The target is a bacterial Pleckstrin homology domain-containing protein from Paenibacillus.

Target sequence: MADKFQFNVKVNPAVAMALIKDGMGTGAELLHEELNNVGEGRMIGTLVYERYFLRSGNQAAMVIIADNLQGVCNIRLISAGSSNSMIFKVDWGAGRSFASSVAKILSEYTIE

Starting nanobody, numbered sequentially along the chain: EVQLQASGGGFVQPGGSLRLSCAASGATFSSGVVGWFRQAPGKEREFVSAITLGRSGSHYYADSVKGRFTISRDNSKNTVYLQMNSLRAEDTATYYCAWFRSRGSRGFKDYWGQGTQVTVSS

Folding the sequences together gives this model.
């Protein structure tokens, strides 16, 4: 099962991806990175992370899509755990999800 | 107080080169992202290039400058550079550097330098 969360930021997709990569540190493994330029300053970027939770032995994956195709940079976060969905919720610890980690990294740049 | 100073602009003929510098004072470039942006008269500010300061060390370029511009970092001088080669008239703009600084639990904060003018004209 996958969770989805999205929000807008005031920086372009390349800067957003760079901020995410810098903020994620060593707690998650970057499995895939892609940035496609579609012209006129419009871009779509994809990051795929895997995070392993040593205390529980569980893991989660997150797909992060950043694009400014409609003008403002939109961040879409899709996270999934193992086939046991309870592991996904329990193993995120003290209320911190994969999605909330990315949202915190970008919090000062988020537009409401 | 953190301040960024962008410098190295000037007049240059088409095909020429310039190196811009973004020097930080009040803090060491240690984490986050430094980006270069430019704004020509009557146009919106646009992204040029960025470099991550942390472990990843990634570089990003706008398509219009790929292959001609190179972003780099010199930690000993607390400075980020933009080497601009094969300059064209369309590169004429005021160039700004910005530090999207990661401050740990305090969150990200951006700092912007004053611009430096680049004029490409024959």
């Amino acid at each position: 099962m996958a969770d989805k969360f999205q929000f807008n930021v005031k920086v372009n997709p390349a800067v957003a991806m760079a901020l995410i990569k810098d903020g994620m540190g060593t707690g998650a493994e970057l499995l895939h990175e892609e940035l496609n330029n579609v012209g006129e300053g419009r871009m779509i970027g994809t990051l795929v992370y895997e995070r392993y939770f040593l205390r529980s032995g569980n893991q989660a994956a997150m797909v992060i899509i950043a694009d400014n195709l409609q003008g403002v940079c939109n961040i879409r976060l899709i996270s999934a755990g193992s086939s046991n969905s309870m592991i996904f919720k329990v193993d995120w610890g003290a209320g911190r999800s994969f999605a909330s980690s990315v949202a915190k990294i970008l919090s000062e740049y988020t537009i409401e | 107080e953190v301040q960024l100073q962008a410098s190295g602009g000037g007049f240059v003929q088409p095909g020429g080169s310039l190196r811009l510098s973004c020097a930080a004072s009040g803090a060491t470039f240690s984490s986050g992202v430094v980006g270069w942006f430019r704004q020509a008269p009557g146009k919106e500010r646009e992204f040029v290039s960025a470099i991550t300061l942390g472990r990843s060390g990634s570089h990003y370029y706008a398509d219009s400058v790929k292959g001609r511009f190179t972003i780099s970092r010199d930690n000993s001088k607390n400075t980020v550079y933009l080497q601009m080669n094969s300059l064209r008239a369309e590169d004429t703009a005021t160039y700004y550097c910005a530090w999207f600084r990661s401050r740990g639990s305090r969150g990200f904060k951006d700092y912007w330098g004053q611009g430096t003018q680049v004029t490409v004209s024959s």

All structures and binding outcomes here come from computed models of the complex, and none is measured.

The first candidate combines T52F in CDR2 with F108N and D110M in CDR3. Here's what they do to this binder: they sharply lower its predicted affinity. In the starting design, the binder's Thr52 rests on target Ala18, Phe108 lies against target Leu19, Ile105, Glu108 and Tyr109, and Asp110 grazes Tyr109. The candidate has no reliable pose, so its contacts are unknown and no single edit can be blamed. The starting design remains the incumbent.

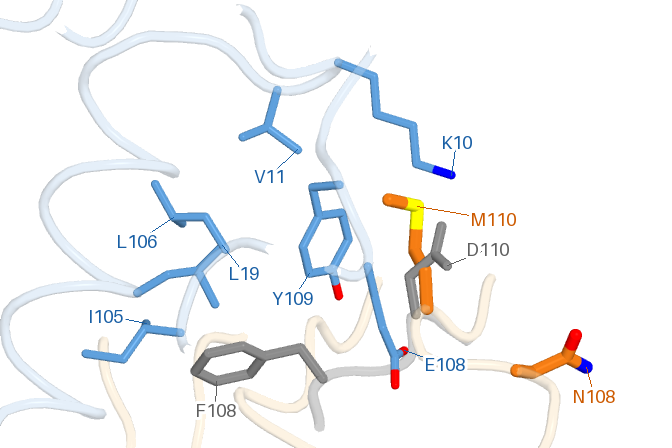
F108N and D110M overlaid on the earlier pose near target Leu19, Ile105 and Tyr109, with old side chains gray, new ones orange and target residues blue. In every panel, a dashed line is a polar contact in that particular model; only those that persist from model to model count as bonds in the text.

Next is R103G, in CDR3. Modeling suggests that the binder loses affinity with this edit. Its Arg103 forms a salt bridge with target Glu108, which glycine only brushes. Losing the charge pair probably costs more than is gained from a new backbone hydrogen bond between binder Arg101 and target Tyr109. The incumbent stays.

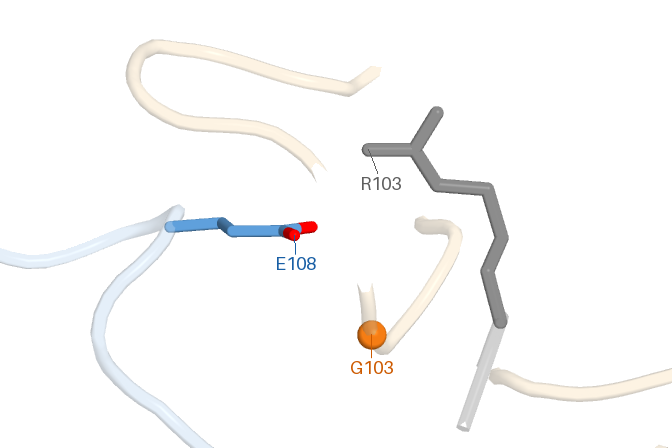
R103G beside target Glu108.

For L53A in CDR2, predicted binding moves upward. Leucine and alanine both make only marginal contact with target Asp22, so the side chain's own contacts do not explain the gain. Less bulk may let the loops settle more comfortably. The bond from binder Arg101 to target Tyr109 appears here too, this time in a design that retains Arg103. L53A is carried forward.

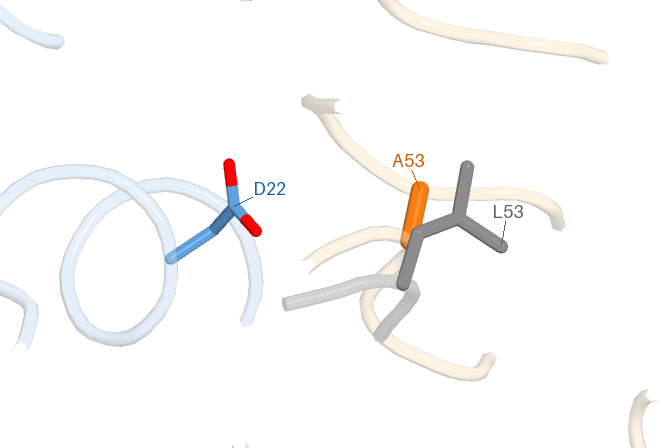
L53A beside target Asp22.

G32P in CDR1, S58T and R103K are tried together, and the set is predicted to be affinity-reducing. The binder's Gly32 makes a backbone hydrogen bond to target Asp22, whereas proline, which has no amide hydrogen to donate, merely presses against it. Thr58 preserves serine's hydrogen bond and packing with target Lys21, and Lys103 gives up arginine's faint contact with target Glu108.

Elsewhere on the binder, Asp110 gains a hydrogen bond and packing with target Tyr109, but Thr52 leaves target Asp22 and Tyr60 loses its bond to target Lys21. The weakened hold on Asp22 is a plausible cause, though the edits are not separated. The incumbent is kept.

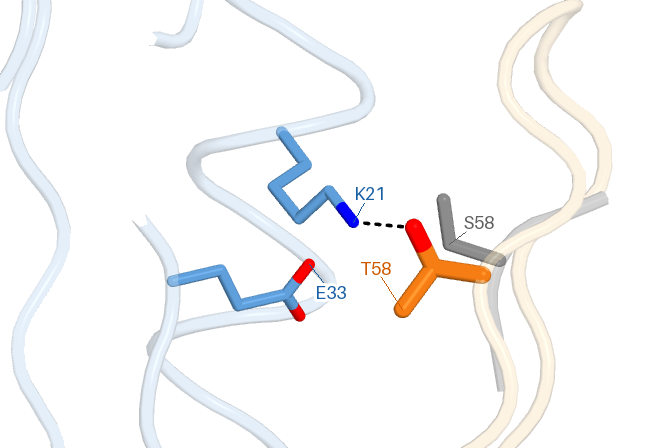
S58T with target Lys21 and Glu33.

In the G32I variant, the modeled bond with the target is weaker than in the incumbent. Isoleucine loses glycine's backbone hydrogen bond to target Asp22 and finds no lasting contact of its own. Binder Thr52 also comes off Asp22, and although Ser102 moves in to bond with it, that apparently does not compensate. A branched side chain may disturb the CDR1 shape that glycine allows. The edit is dropped.

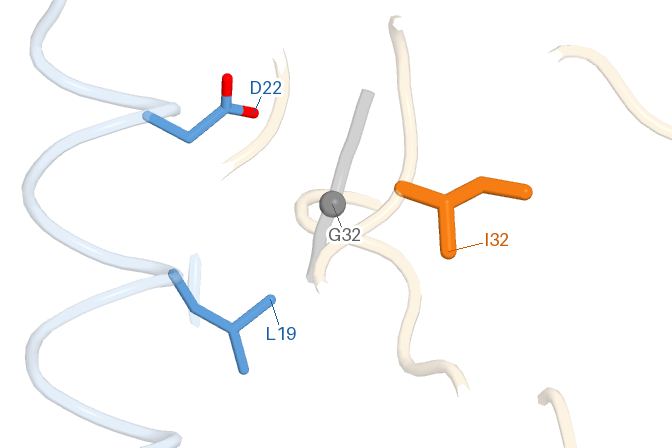
G32I with target Leu19 and Asp22.

Here's what K109V in CDR3 does: it greatly lowers predicted affinity. The binder's Lys109 only skims target Tyr109, and valine has no consistent contact at all. The backbone bond from binder Arg101 to Tyr109 disappears as well. The penalty is large for so little direct contact, which suggests that the lysine helps maintain the shape of CDR3. The incumbent stands.

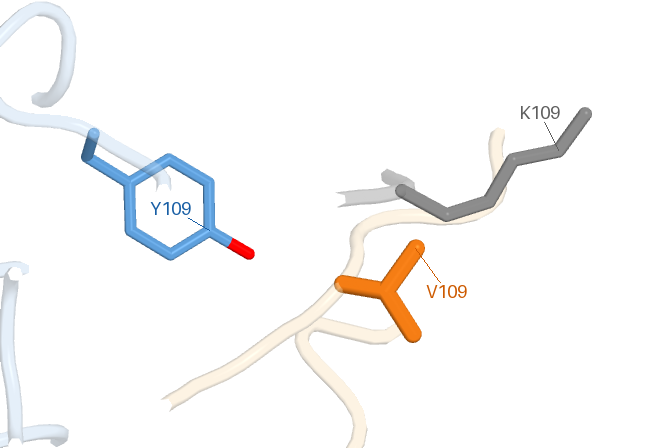
K109V beside target Tyr109.

With G32S, S58A and F100E, modeling indicates a heavy loss of affinity, and no dependable pose emerges. In the incumbent, Gly32 bonds to target Asp22, Ser58 bonds to target Lys21, and Phe100 in CDR3 covers target Val11, Val15 and Tyr109. Alanine lacks serine's hydroxyl, and glutamate would bring a charge to a hydrophobic patch. Either could hurt, as could replacing the glycine. None of these edits is kept.

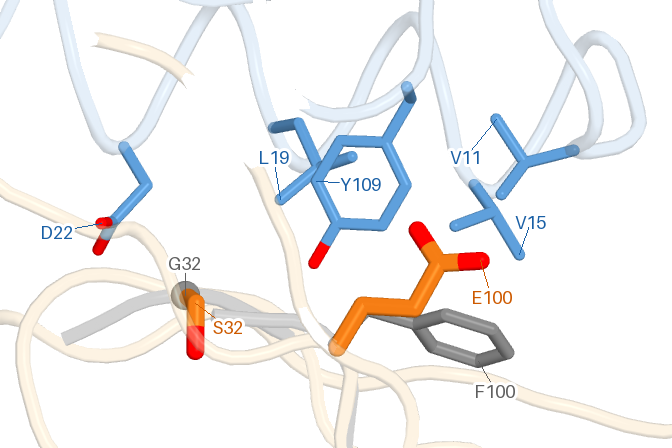
F100E and G32S overlaid on the earlier pose, with target Val11, Val15, Leu19, Asp22 and Tyr109.

For S102P in CDR3, the direction of predicted binding is upward. Serine lightly touches target Leu19, Ile105, Glu108 and Tyr109, while proline just reaches Asp22, and the pose shifts. The binder's framework Phe37 now meets target Val15, Arg103 regains its salt bridge to Glu108, and Phe108 settles on Leu19. In exchange, binder Thr52 and Gly54 release target Asp22, and Phe100 leaves Val11. Proline restricts the backbone, so it probably helps by shaping the loop. The candidate becomes the incumbent.

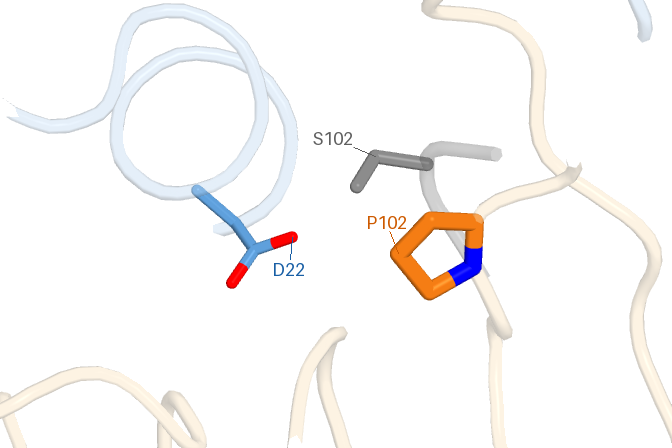
S102P near target Asp22, with the previous binder superimposed on the new pose.

D110E is predicted to be strongly affinity-reducing. The binder's Asp110 lies against target Tyr109 and hydrogen-bonds to it, but glutamate, longer by a methylene, keeps neither interaction. The pose moves, costing the binder its Gly32 bond to target Asp22, along with Phe37 on Val15 and Phe47 on Asn12. New contacts from binder Val33, Glu44 and Phe47 to target Val15, Glu40 and Leu35, respectively, do not make up the difference. This pose seems to depend on aspartate's shorter reach, and the incumbent stays.

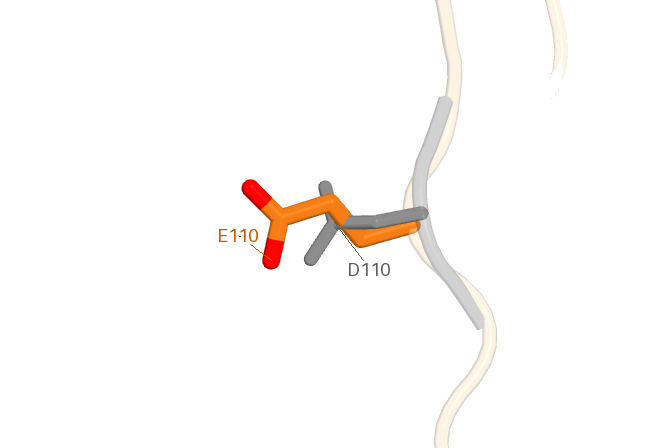
D110E, with the previous binder superimposed on the new pose.

In the variant carrying S58Y, P102L and S105K, modeled binding is far weaker than in the incumbent. Binder Tyr58 leans on target Lys21 without serine's hydrogen bond, Leu102 reaches target Leu19 and Ile105, and Lys105 loses serine's slight contact with target Lys104.

The pose shifts again. Binder Thr52, Phe100 and Phe108 pick up target Asp22, Val11 and Lys10, respectively, but the Phe37 contact, the Arg103 salt bridge and the Phe108 contact with Leu19 that arrived with proline all vanish. Removing the proline may be responsible, though the other edits could contribute. The set is discarded.

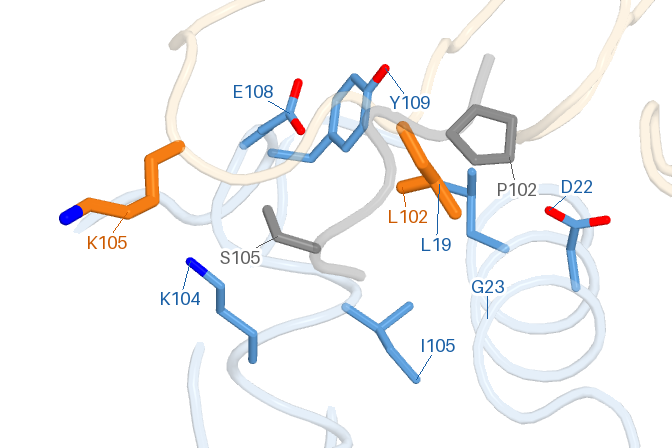
P102L and S105K with target Leu19, Asp22, Lys104, Ile105, Glu108 and Tyr109.

Here's what S31T in CDR1, R103G and F108G do together: they raise predicted affinity. Binder Thr31 grazes target Asp22 just as serine does. Gly103 trades the salt bridge to target Glu108 for a backbone-to-backbone hydrogen bond with target Ile105. Gly108 gives up phenylalanine's packing on target Leu19, Asp22, Ile105 and Tyr109.

In the shifted pose, binder Thr52 and Gly54 return to target Asp22 and Phe100 returns to Val11, while Phe37 leaves Val15 and Asp110 loses its hydrogen bond to Tyr109. Shedding bulk may let CDR3 bring its backbone closer. R103G alone was unfavorable in the starting design, so its effect appears to depend on context, and no edit here can take individual credit. All are carried forward.

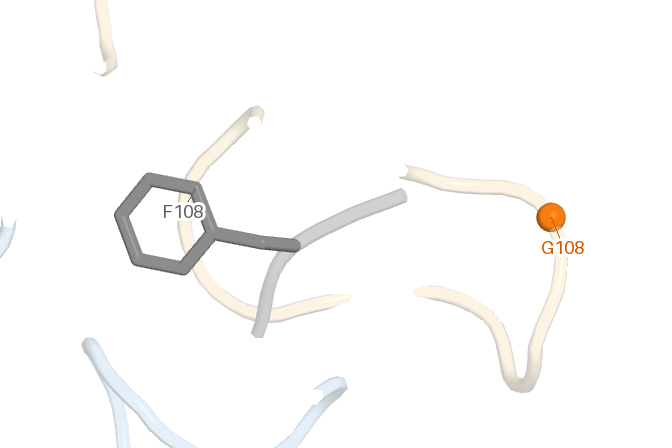
F108G, with the previous binder superimposed on the new pose.

T31N, G32K and V33W alter consecutive CDR1 residues. Modeling suggests that the binder loses much of its affinity, and it yields no trustworthy pose. In the incumbent, Thr31 brushes target Asp22, Gly32 bonds to it, and Val33 fits against Ala18 and Leu19 on the target helix. Lysine and tryptophan may be too large for this close approach, but their effects cannot be told apart. The incumbent remains.

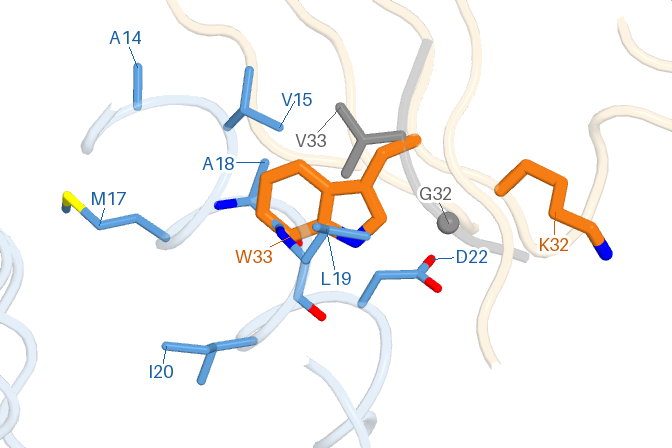
V33W and G32K overlaid on the earlier pose, with target Val15, Ala18, Leu19 and Asp22.

For F100L, predicted binding moves steeply downward. The binder's Phe100 spans target Val11, Val15, Leu19 and Tyr109, and with leucine the complex cannot be placed reliably. Since leucine is also hydrophobic, the patch probably needs the size and flat face of the ring, a reading consistent with the earlier glutamate candidate. Phe100 stays.

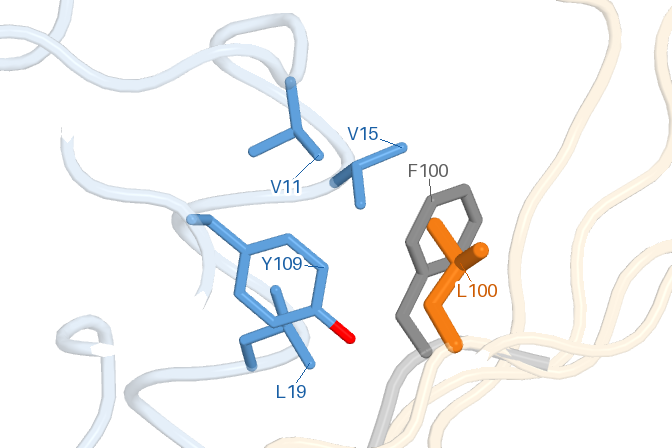
F100L with target Val11, Val15, Leu19 and Tyr109.

D110E, now made in the current incumbent, is predicted to be roughly affinity-neutral. The binder's Asp110 rests on target Tyr109, while glutamate instead forms a salt bridge with target Lys10. The edit that was so costly before now looks like an even exchange, perhaps because there is no longer a hydrogen bond from Asp110 to lose. With no clear gain, it is not adopted.

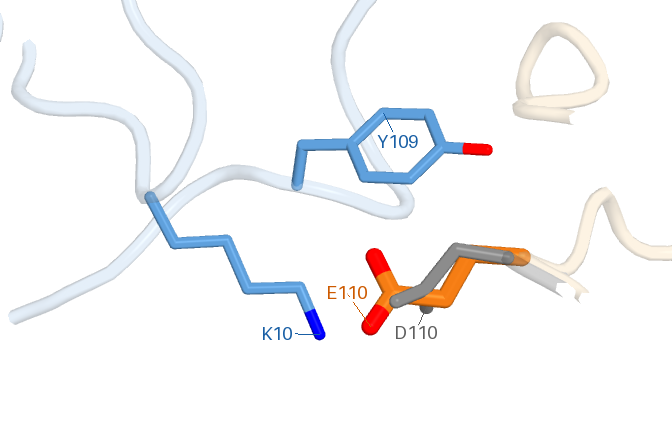
D110E with target Lys10 and Tyr109.

In the variant with G32P, G54S and R101Y, binding is computed to be much weaker than in the incumbent, and the pose is unresolved. Each replaced binder residue makes a backbone hydrogen bond: Gly32 and Gly54 to target Asp22, and Arg101 to target Tyr109. Such bonds depend on loop geometry, which any of these edits could upset. The incumbent holds.

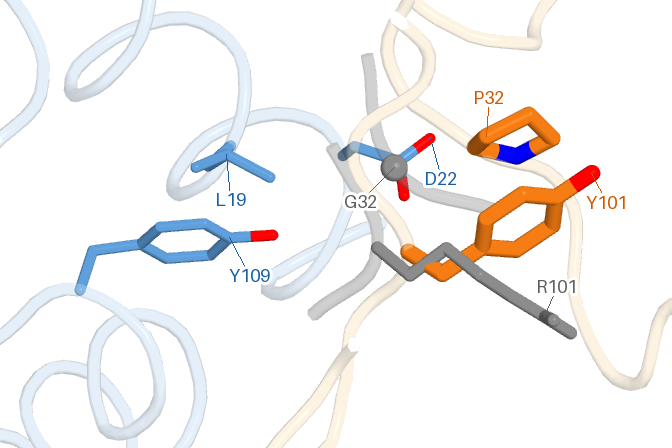
R101Y and G32P overlaid on the earlier pose, with target Leu19, Asp22 and Tyr109.

Here's what S58T does on its own: it leaves predicted affinity about unchanged. Threonine keeps serine's hydrogen bond and packing with target Lys21 and adds contact with Ala18. Nearby, binder Tyr60 gains target Leu35 but loses its bond to Lys21. The retained hydroxyl probably explains the tolerance, and hints that S58T was not the main problem in its earlier combination. The incumbent keeps Ser58.

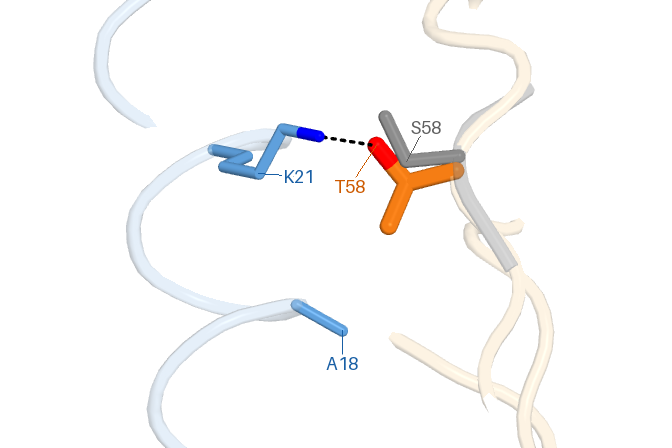
S58T with target Ala18 and Lys21.

With A53I, modeling points to a loss of affinity. Isoleucine, like alanine, hardly touches target Asp22, and the changes appear in CDR3. Binder Pro102 gains target Leu19, but Gly103 loses its backbone bond to target Ile105 and Asp110 leaves Tyr109. Alanine has now outperformed both leucine and isoleucine, suggesting that bulk here disturbs the loops indirectly. The edit is dropped.

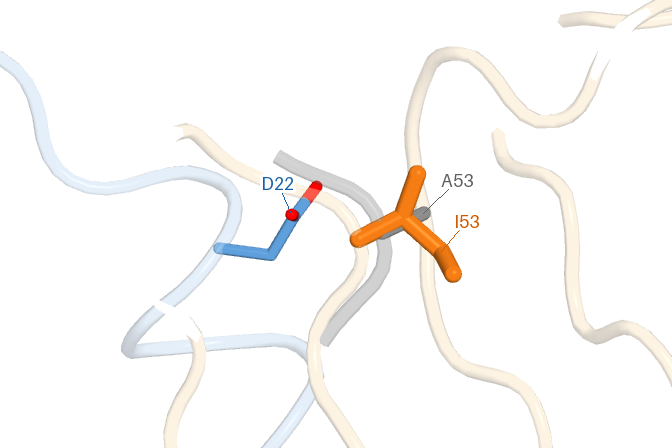
A53I beside target Asp22.

The best design overall carries S31T, L53A, S102P, R103G and F108G. It is predicted to bind far better than the start, although confidence in its modeled interface is only moderate.

Final sequence: EVQLQASGGGFVQPGGSLRLSCAASGATFSTGVVGWFRQAPGKEREFVSAITAGRSGSHYYADSVKGRFTISRDNSKNTVYLQMNSLRAEDTATYYCAWFRPGGSRGGKDYWGQGTQVTVSS

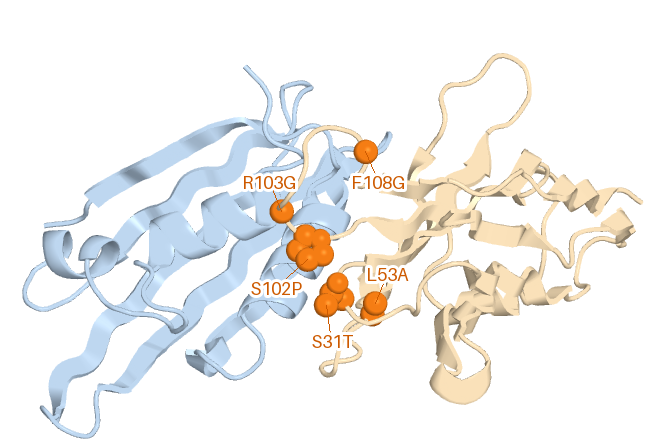
The final complex, with the target pale blue, the binder pale orange and side chains that differ from the start shown as orange spheres.

Against this target, the predictions favor an aromatic ring at binder position 100, covering target Val11, Val15, Leu19 and Tyr109. Even leucine is a poor substitute. Along the target helix, they favor compact binder residues: Val33 on Ala18 and Leu19, Thr52 on Ala18 and Asp22, and Gly32 and Gly54 offering backbone hydrogen bonds to Asp22. Every candidate that replaces Gly32 fares worse, though only isoleucine is tried alone. Position 53 does best with alanine, and position 58 accepts serine or threonine, whose hydroxyl meets target Lys21.

The binder's framework contributes too, though these residues are never varied. Phe47 lies on target Asn12, Ala14 and Val15, Tyr60 packs along the helix and bonds to Lys21 and Glu33, and Asp63 touches Asn37.

In CDR3, the predictions favor Pro102, with Gly103 and Gly108 as part of a combined change. This loop makes backbone bonds from Arg101 and Lys109 to target Tyr109, and from Gly103 to target Ile105. The models argue against valine at binder position 109 and against bulk at 32 or 53. Edits at 103 and 110 can help, hurt or do little depending on the rest of the design, so they need checking again whenever the pose shifts.